The site on the flagellar assembly factor FliW from Paenibacillus poses a mixed chemical problem. Aromatic and aliphatic side chains on its strands lie beside an acidic loop, so a binder has to cover nonpolar surface while accommodating charged groups that are costly to remove from water. The binder here is a 112-residue nanobody. All structures and binding effects are computed predictions, and none is measured.

The target sequence is MIVASTRFGKLDIPQEEIYRFVEPLFGFPELLEYAVIHQESEDIFEYLQAVGEPDLTFIVVDPFTLFPEYEFDLNDVWKKRLSIDSAEDIEVKVILTVRSQSDITANLKAPIIFNTRNKNAVQIVLDNSPYSIQHSLLGGEK

The starting nanobody is EVQLVESGGGLVQAGGSLRLSCVASGITFGGPIMAWYRQPPGNERDWVATIVGGRIYYADSVKGRFTVSRDNAKNTLYLQMNSLEPEDTATYYCWDYVAFIWGQGTLVTVSS

In silico complex, binder last:
């Protein structure tokens, strides 16, 4: 299908590669379909492009790569709703927010869970976790 | 208006070293997340390394041989390449994830 993007132009993406959210991404209740776009499969950053909203593109990252101590349990309700049969079917990404050259944050409190087998996805909130919605990526030197 | 310009490429013998630079111009708000990519002759672009905050992530093929650094005062990203092999022959590009722009590229040729 053709996915229009202000950043990427018109993308021809196979229908079977479009993720369907079982509940809308927070803040975007009318958008349920997203494409994951990467320039190269080994690159740690990717983009999440809304289908049907060309201006809505998020920068996303595997939080375990950036923060090796990041962890959470995915409860059985979400495993069932996503039809997850095996842990190897799961990918996790978090959204980055760039406010300035010196202010980039990751939403570690609300990861997006992707089932790579069936292309179901959902953003969840880690209610009892110590993680921040606005975890700074630039808090250290460099 | 916003440009990335790579430099420092050239011809080098196997086992040698080379340092590439990527200078950002026309932008003071960009560059918090940057990468090096390379395109071997006749092939697609390959990811080399990414810098975000104080963290640097490398492709397995270059770990231990290449080092990324940046000088924010000069708005410059560096790639120090050591122990070069003929397989490192490529045009090297910098990429700005936020500004969504590529540089022009600088050619590195490693001869045996």
């Amino acid at each position: 299908m053709i996915v229009a993007s202000t950043r990427f132009g018109k993308l021809d993406i196979p229908q079977e590669e479009i993720y369907r959210f079982v509940e809308p991404l927070f803040g975007f209740p009318e958008l349920l379909e997203y494409a994951v776009i990467h320039q190269e499969s080994e690159d740690i950053f990717e983009y999440l492009q809304a289908v049907g909203e060309p201006d809505l593109t998020f920068i996303v990252v595997d939080p375990f790569t950036l923060f090796p101590e990041y962890e959470f349990d995915l409860n059985d309700v979400w495993k069932k709703r996503l039809s997850i049969d095996s842990a190897e079917d799961i990918e996790v990404k978090v959204i980055l927010t760039v406010r300035s050259q010196s202010d980039i944050t990751a939403n570690l409190k609300a990861p997006i869970i992707f089932n790579t087998r069936n292309k179901n996805a959902v953003q969840i909130v880690l209610d009892n976790s110590p993680y921040s919605i606005q975890h700074s990526l630039l808090g250290g030197e460099k | 208006e916003v440009q990335l310009v790579e430099s420092g490429g050239g011809l080098v013998q196997a086992g040698g070293s080379l340092r590439l630079s990527c200078v950002a111009s026309g932008i003071t708000f960009g560059g918090p997340i940057m990468a090096w990519y390379r395109q071997p002759p006749g092939n697609e672009r390959d990811w080399v390394a990414t810098i975000v905050g104080g963290r640097i992530y490398y492709a397995d093929s270059v770990k231990g041989r290449f080092t990324v650094s940046r000088d924010n005062a000069k708005n410059t990203l560096y790639l120090q390449m050591n122990s070069l092999e003929p397989e490192d022959t490529a045009t090297y590009y910098c990429w700005d994830y936020v500004a969504f722009i590529w540089g022009q590229g600088t050619l590195v040729t490693v001869s045996s």

Numbering is sequential along each chain and follows no antibody scheme. At the start, binder I33, T50, V52 and Y97 surround target F45, while binder Y37 and W47 meet the acidic loop carrying target E40, E42 and D43. Each round modifies the parent, the best design so far, and is judged against it. Substituted positions always belong to the binder.

Round 1 substitutes T to V at position 28 and F to Y at position 29. Against the target, this variant is predicted to perform worse than the parent. Both original CDR1 residues only graze target Q101, and the variant cannot be placed reliably on FliW. One hydroxyl is removed and another added, but such marginal contacts do not explain the loss. The starting design remains the parent.

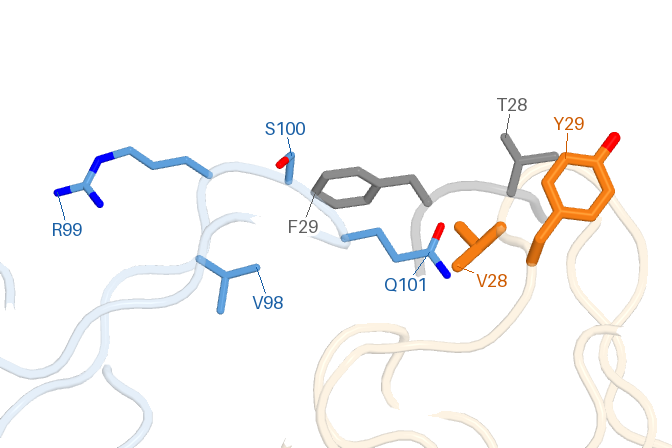
T to V at position 28 and F to Y at position 29 are overlaid on the parent's pose near target Q101, with old side chains gray, new ones orange and target residues blue. Only one of the repeated predictions is pictured each time, with dashes for its possible hydrogen bonds; a bond that most other predictions lack is treated as absent in the text.

Round 2 substitutes F to T at position 29 and I to F at position 33, both in CDR1. When the pair is modeled, the complex is stabilized. Binder T29 stays at the fringe near target Q101. Binder I33 lies against target F45 and I104, whereas F33 keeps target F45 and reaches target I59 and L96. The larger ring plausibly fills this nonpolar strand surface better, although its effect is not isolated. Both substitutions are carried forward.

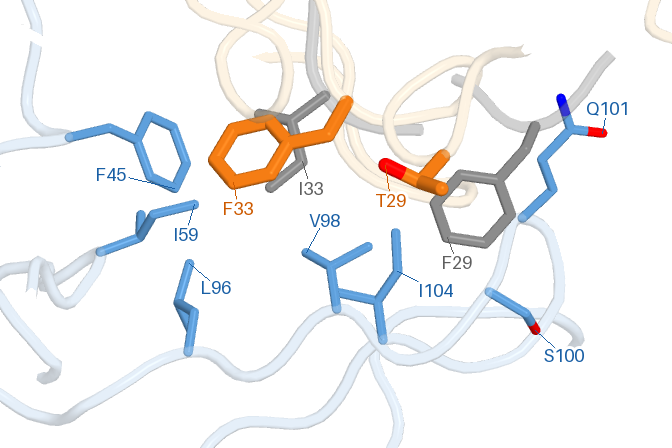
I to F at position 33 and F to T at position 29 are shown with target F45, I59, L96 and Q101.

Round 3 substitutes G to D at position 54 and R to Y at position 55, in CDR2. Under these changes, the interface is expected to become stronger. Where G54 only brushes the target, D54 forms a backbone-to-backbone hydrogen bond with target L137, rests on target L138 and hydrogen-bonds to the backbone of target G139. Binder Y55 retains the arginine's contact with target F67 and adds target L137, nonpolar partners that suit an aromatic ring. Binder Y57 also gains a hydrogen bond to the backbone of target L66. Either substitution could supply the gain, and both enter the parent.

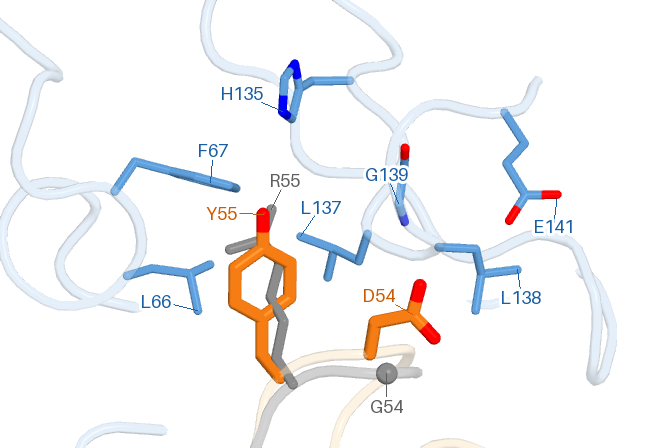
G to D at position 54 and R to Y at position 55 are shown with target F67, L137, L138 and G139.

Round 4 substitutes Y to H at position 55 and V to I at position 98. The computed verdict is reduced binding. The smaller, more polar H55 loses target F67 and only skims target L66 and L137. In CDR3, binder I98 still touches target V98 but lacks the valine's backbone hydrogen bond to target R7. Either loss could matter, and neither substitution is kept.

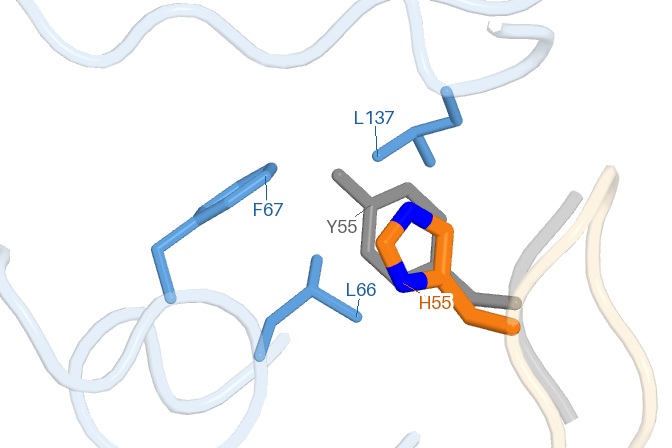
Y to H at position 55 is shown with target L66, F67 and L137.

Round 5 substitutes G to D at position 53 and Y to R at position 97. The nanobody is now predicted to bind far less readily. In the parent, Y97 of CDR3 lies against target D43 and F45, hydrogen-bonds to that aspartate, and bonds through its backbone to target Y47. Binder G53, in CDR2, sits lightly beside target I104, L137 and L138. Charges may be poorly accommodated beside these nonpolar groups, but the variant yields no dependable pose in which to check this. The parent stands.

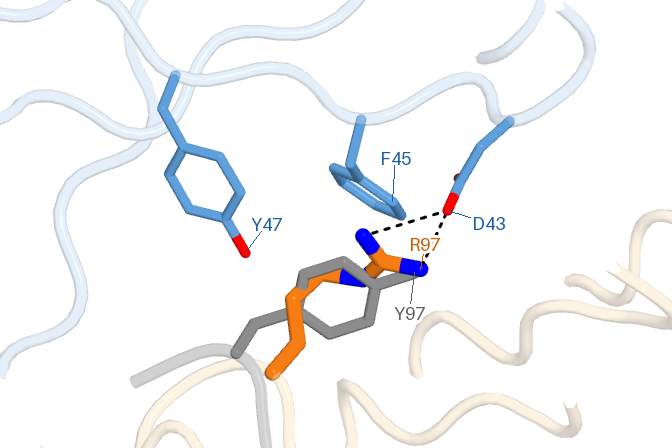
Y to R at position 97 is shown with target D43, F45 and Y47.

Round 6 substitutes G to I at position 53 and F to K at position 100. In the prediction, this variant performs far worse than the parent and is dropped. The nanobody adopts a different pose, with I53 on target F45 and I59, the surface previously held by binder F33. In CDR3, the packing of F100 on target R7, F8 and Y47 gives way to a hydrogen bond from K100 to the backbone of target G139. The rearrangement suggests that at least one new side chain fits the original pose poorly.

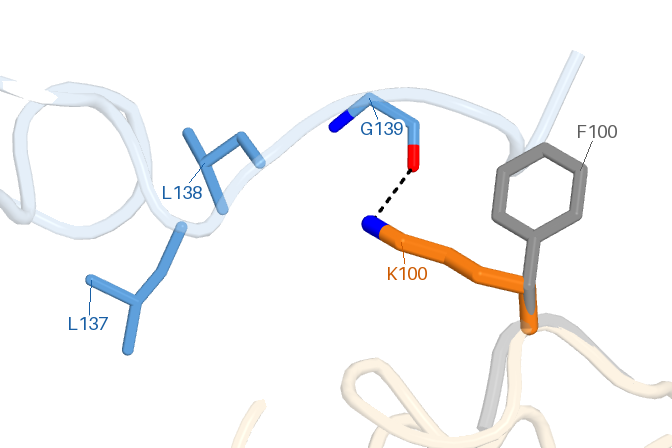
F to K at position 100 is shown with target L137, L138 and G139, with the parent overlaid on the variant's pose.

Round 7 substitutes D to G at position 54 and F to A at position 100. The modeled stability of the complex is essentially unaffected. Binder G54 keeps the backbone bond to target L137 while giving up target L138 and G139. Binder A100 still meets target R7 and F8, and binder W95 takes up contact with target Y47. Neither original side chain appears essential, although opposing effects could cancel. The parent retains D54 and F100.

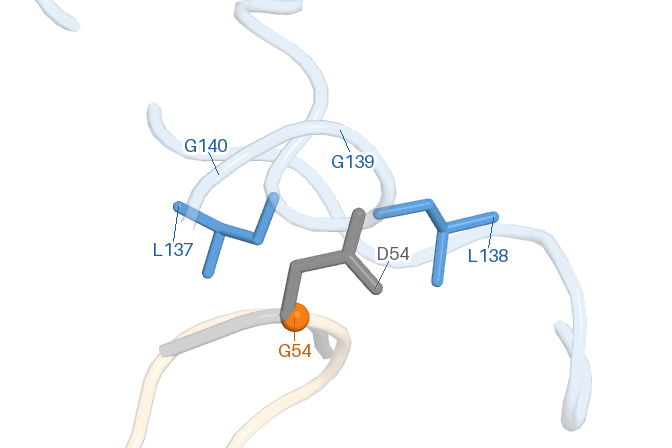
D to G at position 54 is shown with target L137, L138 and G139.

Round 8 substitutes F to L at position 33 and G to V at position 53. The interface is expected to become much weaker. Binder L33 touches target F45 but falls short of target I59 and L96. Binder V53 gains packing on target L137 and L138, yet its neighbor D54 loses its contacts with both, and binder Y55 leaves target F67. A less filled nonpolar patch and a displaced CDR2 may both contribute. The variant is discarded.

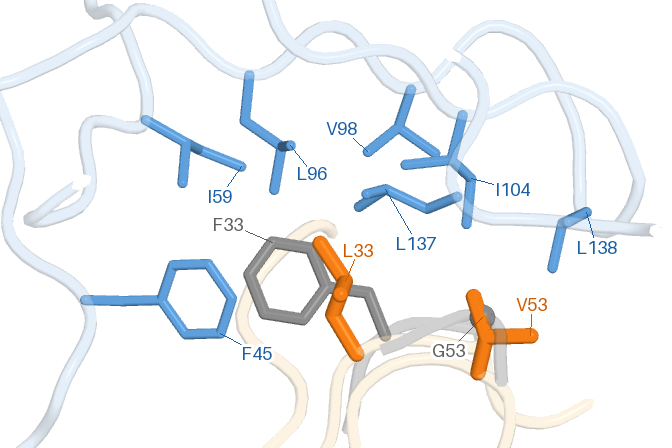
F to L at position 33 and G to V at position 53 are shown with target F45, I59, L96, L137 and L138.

Round 9 substitutes G to Q at position 30 and G to L at position 53. The predicted verdict is reduced binding, so the parent is unchanged. Binder Q30, like the glycine in CDR1, scarcely reaches target Q101. Binder L53 settles against target S102, I104, L137 and L138, but binder D54 again loses its backbone bond to target L137 and its packing on target L138. Glycine at position 53 probably permits a close backbone approach that added nonpolar contact does not replace.

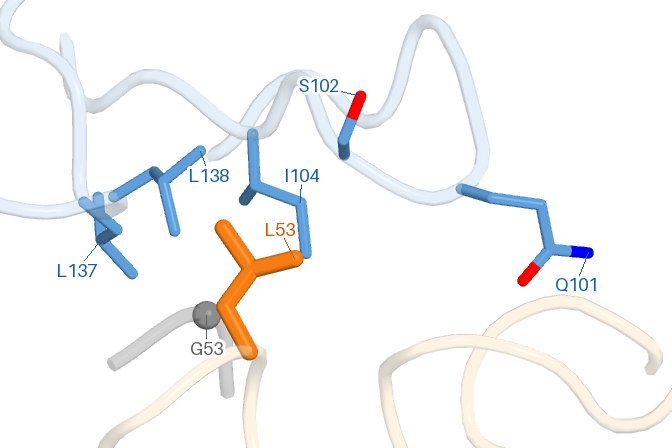
G to L at position 53 is shown with target S102, I104, L137 and L138.

Round 10 substitutes G to H at position 30 and Y to F at position 97. With this pair, the nanobody is computed to bind much less readily. Binder H30 adds a backbone hydrogen bond to target Q101. Binder F97 preserves the packing on target F45 and the backbone bond to target Y47, but has no hydroxyl to offer target D43. Binder T50 now bonds to that aspartate, and binder W47 loses target E40. The missing hydroxyl is a plausible cause, although replacing the flexible G30 may also cost. Neither change is retained.

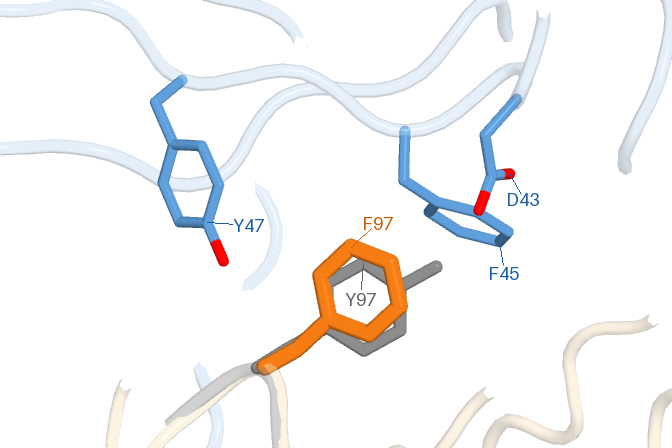
Y to F at position 97 is shown with target D43, F45 and Y47.

Round 11 substitutes D to G at position 54 and F to V at position 100. Against the target, the variant is predicted to perform about on par with the parent, which stays in place. The backbone bond from position 54 to target L137 again survives, as it requires no side chain. Binder V100 reaches target R7, F8 and Y47 as phenylalanine does, suggesting that a smaller nonpolar group suffices here.

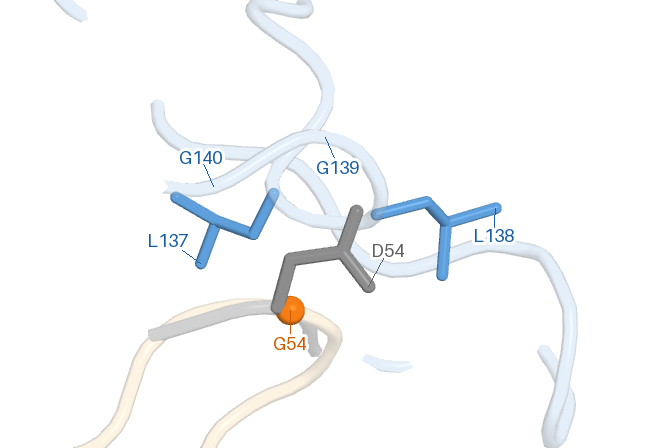
D to G at position 54 is shown beside target L137 through G140.

Round 12 substitutes I to T at position 56 and Y to Q at position 57, in CDR2. When these changes are modeled, the complex is stabilized. Position 56 makes no persistent target contact before or after. Binder Q57 stays on target I44 and L66 but gives up the tyrosine's contact with target F45 and its hydrogen bond to the backbone of target L66. Binder Y55 gains packing on that leucine. These contacts do not readily explain the improvement. Both substitutions are carried forward.

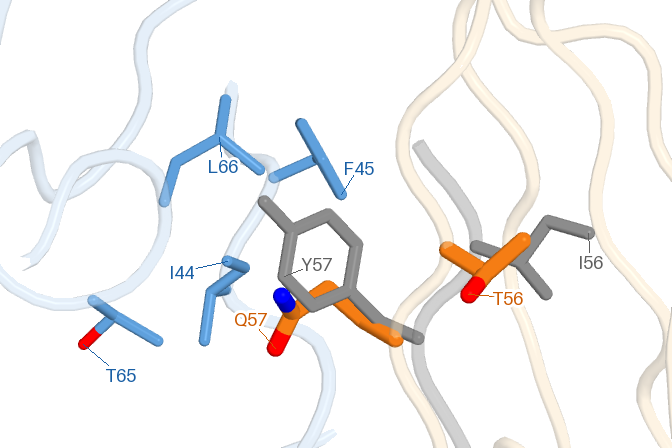
I to T at position 56 and Y to Q at position 57 are shown with target I44, F45, T65 and L66.

Round 13 substitutes Y to I at position 55 and F to Q at position 100. Under this pair, the predicted interface becomes far weaker. Binder I55 keeps target F67 and L137 but loses target L66, while Q100 retains target R7, F8 and Y47. So modest a change in contacts leaves the size of the loss unexplained. A branched side chain may fit less well than a flat ring, or a polar amide may be costly beside target aromatics. The parent is kept.

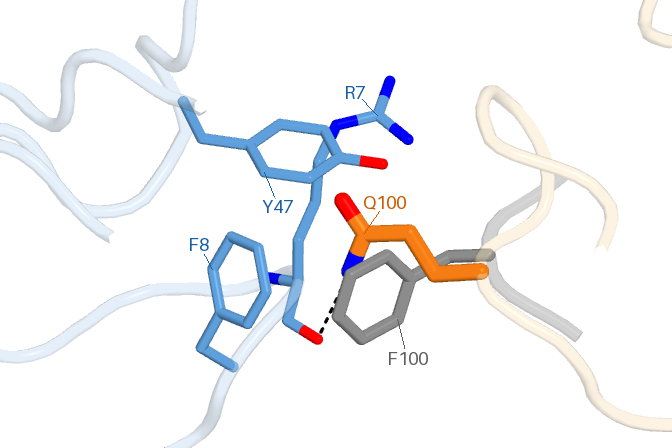
F to Q at position 100 is shown with target R7, F8 and Y47.

Round 14 substitutes P to A at position 32 and Y to L at position 97. The computed verdict is greatly reduced binding, and the variant is set aside. In the parent, P32 rests on target Q101 and I104 and may stiffen CDR1. Leucine at position 97 cannot reproduce the tyrosine's hydrogen bond to target D43. No reliable complex emerges, so both explanations remain tentative.

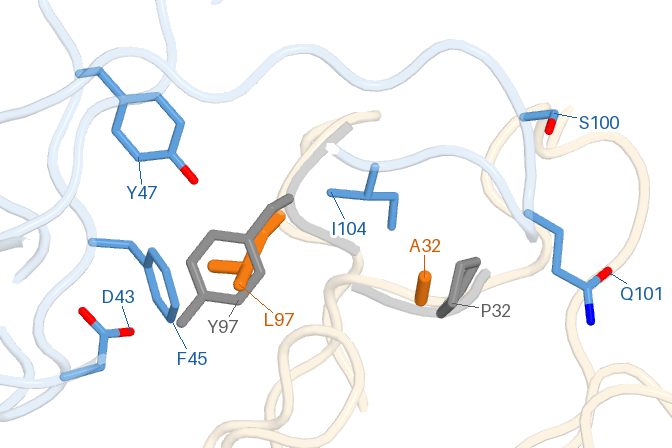
P to A at position 32 and Y to L at position 97 are shown with target D43, F45, Q101 and I104.

Round 15 substitutes W to S at position 95 and Y to I at position 97, both in CDR3. The nanobody is now expected to bind far less readily. Binder S95 exchanges the tryptophan's packing on target Q39 for a hydrogen bond. Binder I97 keeps target F45 and the backbone bond to target Y47 but loses target D43, and binder T50 and V52 both withdraw from target F45. New contacts elsewhere, including binder F33 with target I104, apparently cannot offset the removal of two aromatic side chains. The parent stands.

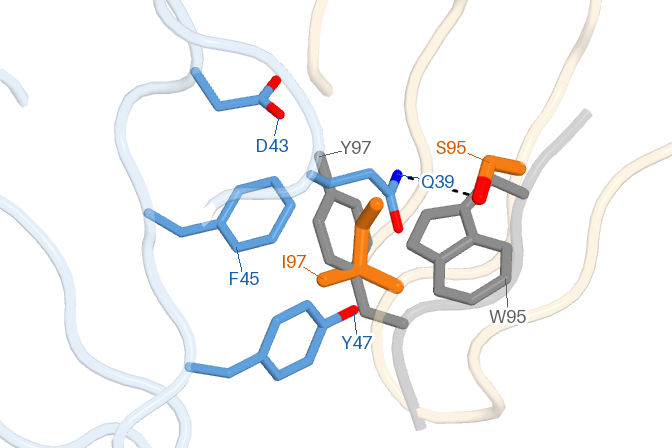
W to S at position 95 and Y to I at position 97 are shown with target Q39, D43, F45 and Y47.

Round 16 substitutes F to Y at position 33 and Y to E at position 97. This variant is predicted to perform far worse than the parent and is not kept. Its placement on FliW is uncertain. In the parent's geometry, Y33 would bring a hydroxyl among the nonpolar target F45, I59, L96 and V98, while E97 would put a negative charge near target D43. Either could be unfavorable.

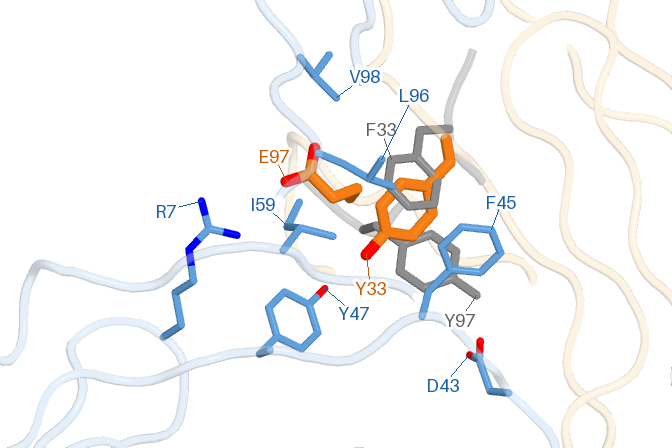
F to Y at position 33 and Y to E at position 97 are overlaid on the parent's pose with target D43, F45, I59 and L96.

Round 17 substitutes T to S at position 29 and G to P at position 53. In the model, the complex is severely destabilized, and no well-defined pose results. Binder T29 has only glancing contact with target V98, S100 and Q101, as does G53 with target I104, L137 and L138. Proline may forbid a CDR2 backbone shape that glycine allows, although its effect is not isolated. The variant is rejected.

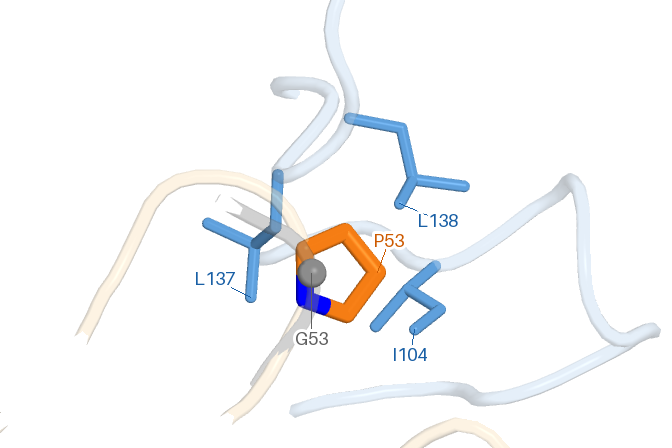
G to P at position 53 is overlaid on the parent's pose with target I104, L137 and L138.

The best design overall comes from round 12 and is predicted to bind far better than the start. It carries T29, F33, D54, Y55, T56 and Q57, and its sequence is EVQLVESGGGLVQAGGSLRLSCVASGITTGGPFMAWYRQPPGNERDWVATIVGDYTQYADSVKGRFTVSRDNAKNTLYLQMNSLEPEDTATYYCWDYVAFIWGQGTLVTVSS

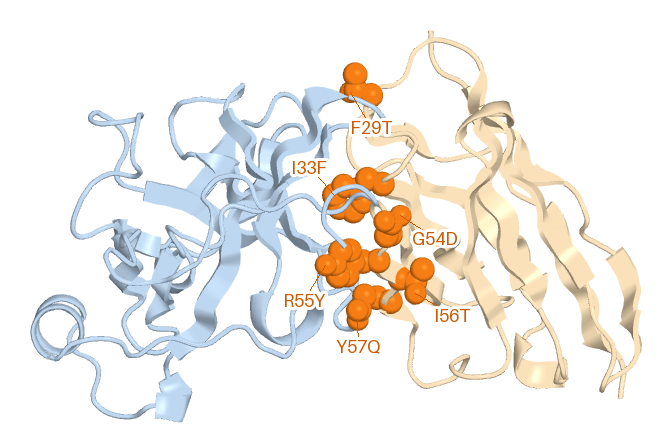
The whole final complex is shown with the target pale blue, the binder pale orange and side chains that differ from the start as orange spheres.

The predictions favor a binder that covers the nonpolar surface around target F45 while donating a hydrogen bond to target D43. Phenylalanine at binder position 33 reaches across target F45, I59, L96 and V98, and tyrosine at position 97 supplies both a ring and a hydroxyl, with binder Y37 and W47 also facing the acidic loop. In CDR2, the favored arrangement is glycine at position 53, a backbone bond from position 54 to target L137, and tyrosine at position 55 against target L66, F67 and L137, followed by the polar pair T56 and Q57. Glycine at position 54 is tolerated together with alanine or valine at position 100.

Because the substitutions come in pairs, preferences at single positions remain inferences. With that limit, the predictions argue against adding a side chain at binder position 53, replacing Y97 even with phenylalanine, placing leucine or tyrosine at position 33, using histidine or isoleucine at position 55, or introducing a polar or charged residue at position 100.